# Editing an antibody Fv against ribosomal protein L13

The Fv covered a surface of the 50S ribosomal protein L13 (Parcubacteria group) formed by the N-terminal segment, neighbouring strands, a loop and part of a helix. All structures were computed, and the binding effects estimated from them have not been tested by experiment.

Target sequence: MEPAHITIDATGKSMGRLATQVVRVLLGKHTPEYKRNLQQVCPLVSIEHIDAVRFTGKKLSQKVYRYHTGYMGHLKEIKVKALFAAKPSAVFMHTIRGMLPKNNQRDKLLKNIIFT

Starting Fv: VH: QVQLVQSGAEVKKPGSSVKVSCKASGYTFKNSLFHWVRQAPGQGLEWMGIIIVRSDSAYYNQRFKGRVTITADESTSTAYMELSSLRSEDTAVYYCARSSVYRPYELYWGQGTLVTVSS VL: DIVMTQTPLSLSVTPGQPASISCRSSQSVLNSNGKTYLHWYLQKPGQSPQLLIYKVSNRASGVPDRFSGSGSGTDFTLKISRVEAEDVGVYYCMQQLNYLLTFGQGTKLEIK

The two are predicted to dock like this:
């Protein structure tokens, strides 16, 4: 067993690079357990200054999230650029969720991301 | 204001198990990290393990060889530590210590629970 | 496993005199974020441990300024500029790099 508490300063980092770093930590790819195909550690990841992360890429300004509201509700859209301006952590969490394996541990790993 | 109240002292026979409780006051129980630390008479502090309540993930000191189980019950805001196959050298005061995931280095300690293992 | 070694294990001090306690880790406790999670606790007789110094040199709330911490890498020091009767107890250094709390053996401070 090897628990981990990792603190990462998001200041000046691109969203994509930060997400890659966090995914690697969450999956434990740098640990001896992973390299030996052992059960992965579920760390606690604290992200400082998510509001100072760089949101780069031309396609990002055009990207939207789509979702449904309520019972037989209307299709809603939110431009990712606008969501990032209001709540950058929500954009980051959406990005991380899409990068993690779709298995029964994904939600557990996501619960271990803390924004400070 | 965070308060930790541990269950009362226990006297146990070798080979049995003990389960110590740690009730936390506060609406932020899900954001808690609970450590368990023991102190044998006249000895120093020994870390036993941790639970991250929000993910229900527990991690243990390997020196206990799988004898320790740490759990949390959100409905009662209570963390538990169970130590099995008790030996006389397990006689100690058992502390719970809590921190928040937002300030994980700031520990608040319970009053301690004396567990005495004797035949 | 990180091993924390304290020296001395026992200290007898005349009131008003300074005291110094060393703590050495078997490996660096520096986090990748540049912060060092090395803390000092005081356990007064019959009480739970209480935080004195966090992250090497920061005094916890309510801790008198006669307590100071310093160090880097693997070597850390707690100093008490003038020991008072209320300072009696056992002092522990603790590292918290990866959730794994590792305590030094403790230093018992007594008044001569």

Residues were numbered sequentially along each chain, not by an antibody convention. Each variant was made from, and compared with, the best design so far, termed the reference.

## CDR-H2 and the light-chain loops

Heavy-chain Y59L (CDR-H2) with light-chain N33S (CDR-L1) greatly reduced predicted binding. The tyrosine had rested against target P3, V41 and C42 and hydrogen-bonded to the C42 backbone, while the asparagine had touched target T7. The variant could not be placed reliably, and neither edit could be singled out.

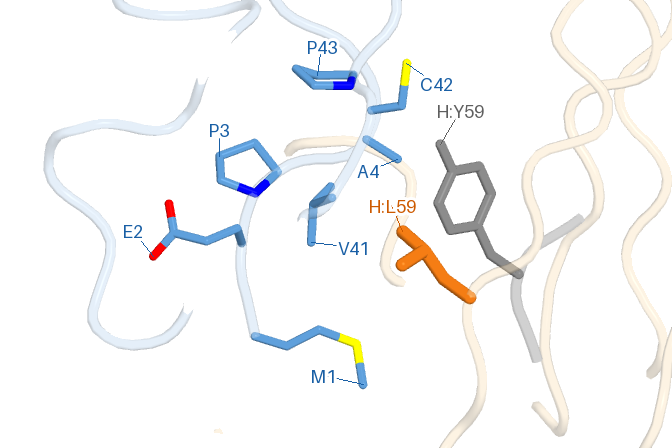
Heavy-chain Y59L, with the old side chain in gray, the new in orange, and target residues including P3, V41 and C42 in blue. These views use one predicted model apiece and draw its polar contacts as dashes; the discussion ignores those that don't recur across predictions.

Heavy-chain R54E and S57E, both in CDR-H2, together ranked far lower. The arginine had hydrogen-bonded to the target K111 backbone and lain against I114; the serine had only grazed target C42 and K108. No dependable binding mode emerged. Despite the nearby lysines, glutamate may have been unsuitable because its side chain cannot donate a hydrogen bond as arginine does.

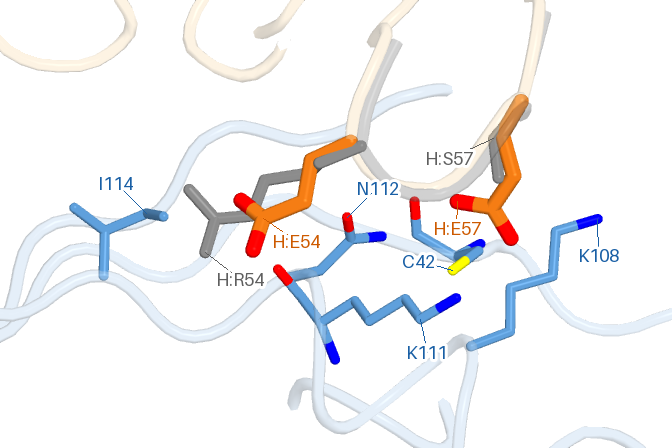
Heavy-chain R54E and S57E, superposed on the earlier pose, near target C42, K108, K111 and I114.

Combining heavy-chain R103N (CDR-H3) with light-chain N98L (CDR-L3) improved predicted binding, and both edits were carried forward. The leucine extended a contact with target P3 to include M1 and E2, whereas heavy-chain position 103 had no persistent contact before or after. Wider coverage of the N terminus may have helped, but its contribution was not isolated.

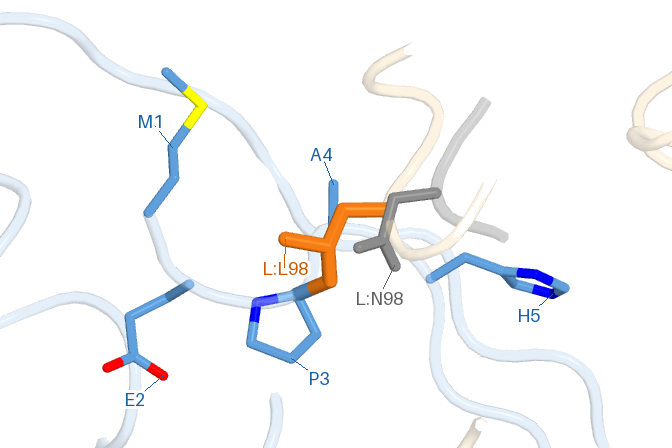
Light-chain N98L beside target M1, E2 and P3.

A large predicted loss followed heavy-chain S55R (CDR-H2) with light-chain N33S. The original serine had hydrogen-bonded to target N112, and the asparagine had met target T7. The variant's placement was uncertain. Arginine might have been too bulky for the serine's site, although the light-chain edit, shared with the first variant, could also have been responsible.

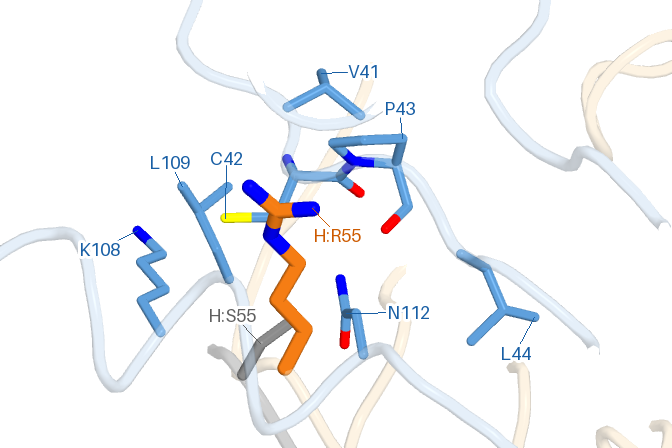
Heavy-chain S55R, superposed on the earlier pose, near target C42, K108 and N112.

Heavy-chain K30T (CDR-H1) with light-chain Y99Q (CDR-L3) was superior by the score and became the reference. Neither lysine nor threonine held a steady contact, though in the starting design the lysine had been near the like charge of target K111. Glutamine kept the tyrosine's contact with target H5 but gave up A4 and L44.

The Fv also shifted: heavy-chain L33 and I52 now met target L44, heavy-chain S55 gained a backbone hydrogen bond with target K108, and light-chain L98 left target E2. This reseating may explain the gain, which could not be assigned to either edit.

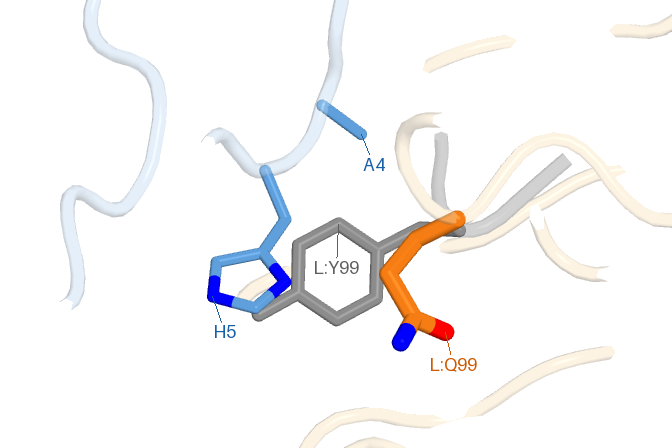
Light-chain Y99Q near target A4 and H5, with the old binder superposed on the new pose.

## Around the target's N-terminal segment

On its own, heavy-chain Y59L made predicted binding much weaker. In this reference the tyrosine lay along target E2, P3 and A4; leucine touched A4 and V41 instead. A new contact between heavy-chain R54 and target K111 did not compensate. The broad aromatic ring probably covered the proline-containing segment better than a branched aliphatic side chain could.

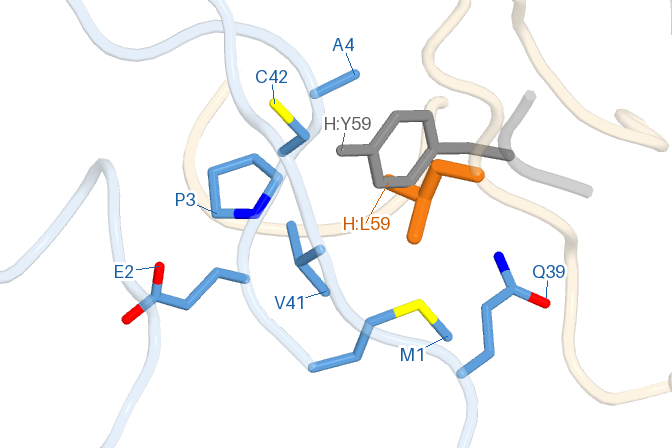
Heavy-chain Y59L among target E2, P3, A4 and V41.

The light-chain reversion L98N gave a predicted gain and was retained. Both residues touched target P3 and formed main-chain hydrogen bonds with A4 and H5, so local contacts did not explain the difference. Elsewhere, heavy-chain R54 reached target N112 and heavy-chain S57 reached target V41. Light-chain N31 took over from light-chain S32 in bonding to the target T7 backbone, while light-chain N33 lost its contact there. Leucine was evidently unnecessary in this setting.

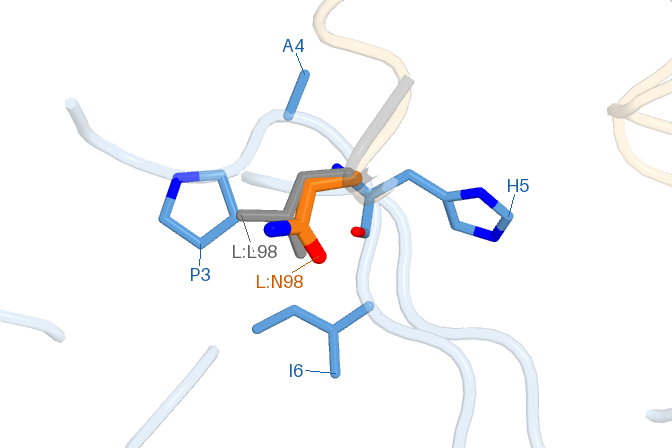
Light-chain L98N alongside target P3, A4, H5 and I6.

The variant carrying light-chain S32I (CDR-L1) and L100A (CDR-L3) was markedly inferior by the score. Isoleucine lay against target I6 where serine had brushed T7, and alanine met target E2 where leucine had covered M1. The Fv moved, and despite new contacts elsewhere, heavy-chain I52 came away from target P43 and L44. Losing these nonpolar contacts was a plausible cause, though the edits were not separated.

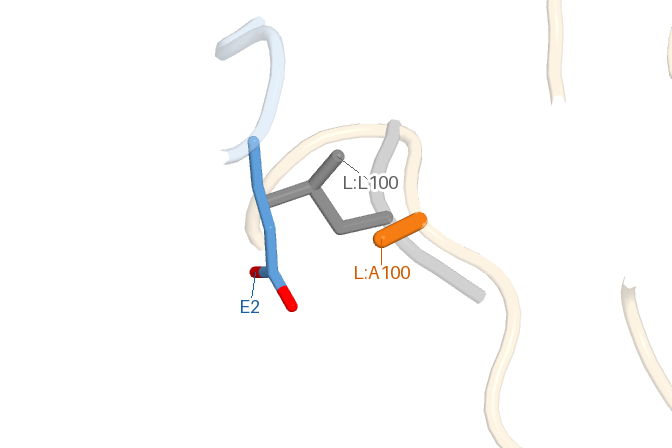
Light-chain L100A near target E2, with the old binder superposed on the new pose.

## The target's Q39–P43 loop and the strand at H5

Predicted binding was reduced by heavy-chain A58F (CDR-H2) with light-chain N31S (CDR-L1). Alanine had scarcely reached target V41, whereas phenylalanine lay against Q39 and Q40, with a main-chain hydrogen bond to Q40. The light-chain edit removed a hydrogen bond to the target T7 backbone, which light-chain S32 then supplied. Heavy-chain Y59 gained hydrogen bonds, but heavy-chain R54, S55 and S57 lost contacts with target N112, C42 and V41, respectively. Those losses may have outweighed the additions.

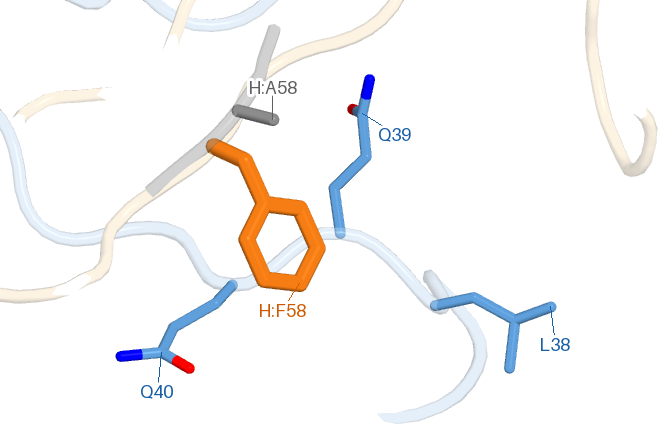
Heavy-chain A58F beside target L38, Q39 and Q40.

Heavy-chain A58I left predicted binding essentially unchanged and was not adopted. Like alanine, isoleucine only skimmed target V41, suggesting that its extra bulk went unused. Heavy-chain Y59 gained a hydrogen bond to the target P3 backbone. The same CDR-H2 contacts disappeared as in the preceding variant, so their loss alone was unlikely to explain that result.

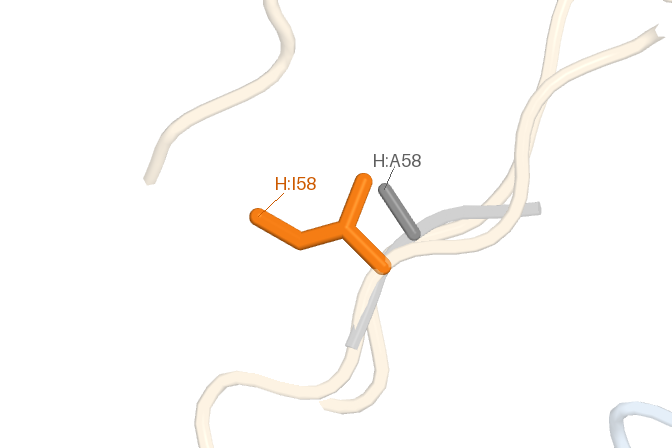
Heavy-chain A58I, with no target residue near enough to be drawn.

Light-chain Q99S ranked lower than the reference. Serine preserved the contact with target H5 and added a hydrogen bond to it, so the contacts offered no clear explanation. The longer glutamine may have filled the space beside the histidine more fully.

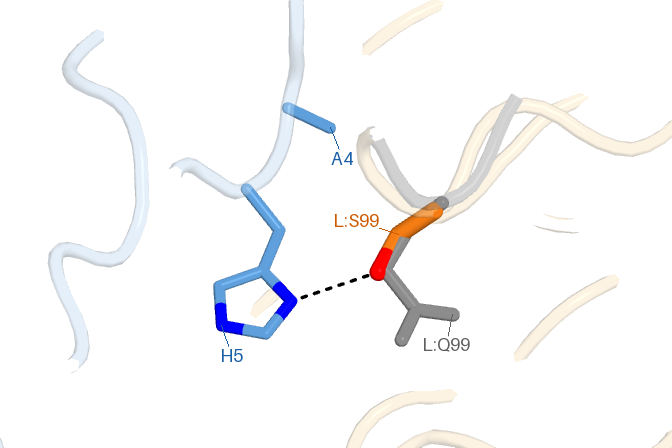
Light-chain Q99S next to target A4 and H5.

## CDR-H2 at target C42, P43 and L44

Heavy-chain I52R with S57I produced a large predicted loss. The original isoleucine had covered target P43 and L44; arginine lay against C42 and P43 and hydrogen-bonded to the A4 and C42 backbones. The serine had touched target V41 and C42 and bonded to the C42 backbone, but its replacement met K108 and L109. The Fv sat differently, suggesting that the earlier arrangement could not accommodate the larger pair.

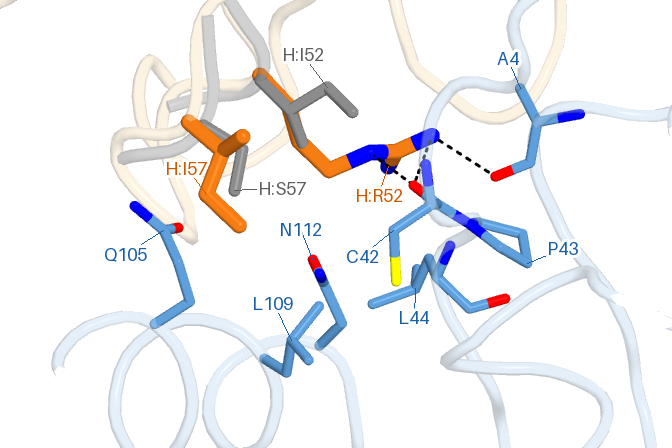
Heavy-chain I52R and S57I near target C42, P43, L44 and L109, with the old binder superposed on the new pose.

With heavy-chain I52K and D56Q, predicted binding was far weaker. No reliable placement was obtained. Because the aspartate had made no lasting contact, the likelier cause was a charged lysine facing nonpolar target P43 and L44, although that edit was not tested alone.

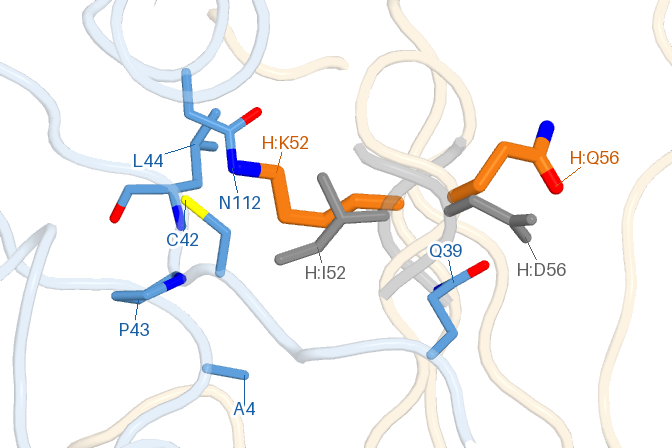
Heavy-chain I52K and D56Q, superposed on the earlier pose, near target C42, P43 and L44.

The single edit heavy-chain S57L sharply reduced predicted binding. Leucine still touched target C42 but lost V41 and the hydrogen bond to the C42 backbone. Neighbouring heavy-chain I52, R54 and S55 also lost contacts, although the arginine gained target I114. Together with the glutamate and isoleucine variants, this suggested that a small hydroxyl-bearing residue let CDR-H2 sit close against the target loop.

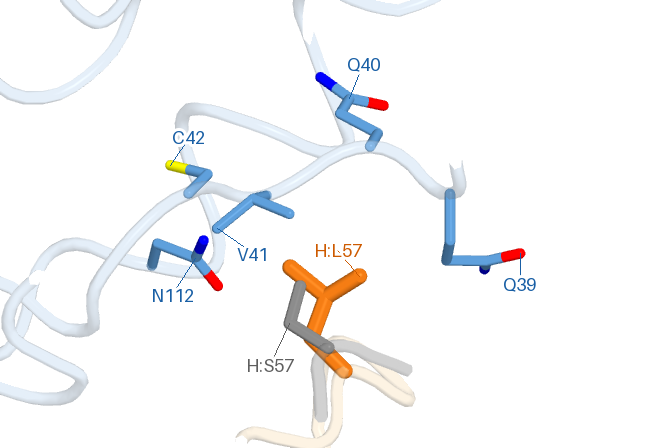
Heavy-chain S57L beside target V41, C42 and N112.

## The whole interface

The best design ranked far higher than the start and had a confidently predicted interface. It carried heavy-chain K30T and R103N and light-chain Y99Q, of which only the glutamine steadily touched the target.

Final Fv: VH: QVQLVQSGAEVKKPGSSVKVSCKASGYTFTNSLFHWVRQAPGQGLEWMGIIIVRSDSAYYNQRFKGRVTITADESTSTAYMELSSLRSEDTAVYYCARSSVYNPYELYWGQGTLVTVSS VL: DIVMTQTPLSLSVTPGQPASISCRSSQSVLNSNGKTYLHWYLQKPGQSPQLLIYKVSNRASGVPDRFSGSGSGTDFTLKISRVEAEDVGVYYCMQQLNQLLTFGQGTKLEIK

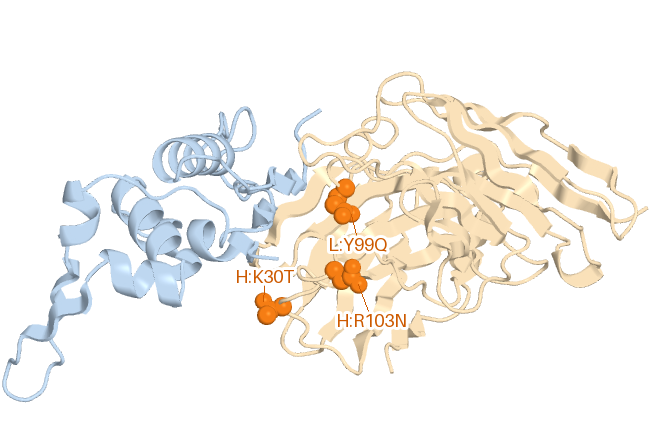
The final complex, with the target in pale blue, the binder in pale orange, and side chains that differ from the start as orange spheres.

The predictions favored a closely fitted heavy-chain CDR-H2: an aromatic residue at 59 over target P3 and A4, and a small hydrogen-bonding residue at 57 against the target C42 backbone. Paired edits gave less direct support for a nonpolar residue at heavy-chain 52, facing target P43 and L44, and for heavy-chain R54 and S55 along the helix. Unedited heavy-chain V101 and Y102 covered target I114, while heavy-chain P104 and Y105 engaged target H5.

In the light chain, the predictions favored asparagine at 98, whose main chain paired with the target's, and glutamine at 99 beside target H5. They tentatively supported keeping light-chain L100 against target M1 and light-chain N31 at target T7. They disfavored positive charge at heavy-chain 52, bulk at heavy-chain 55 or 57, and leucine in place of the ring at heavy-chain 59.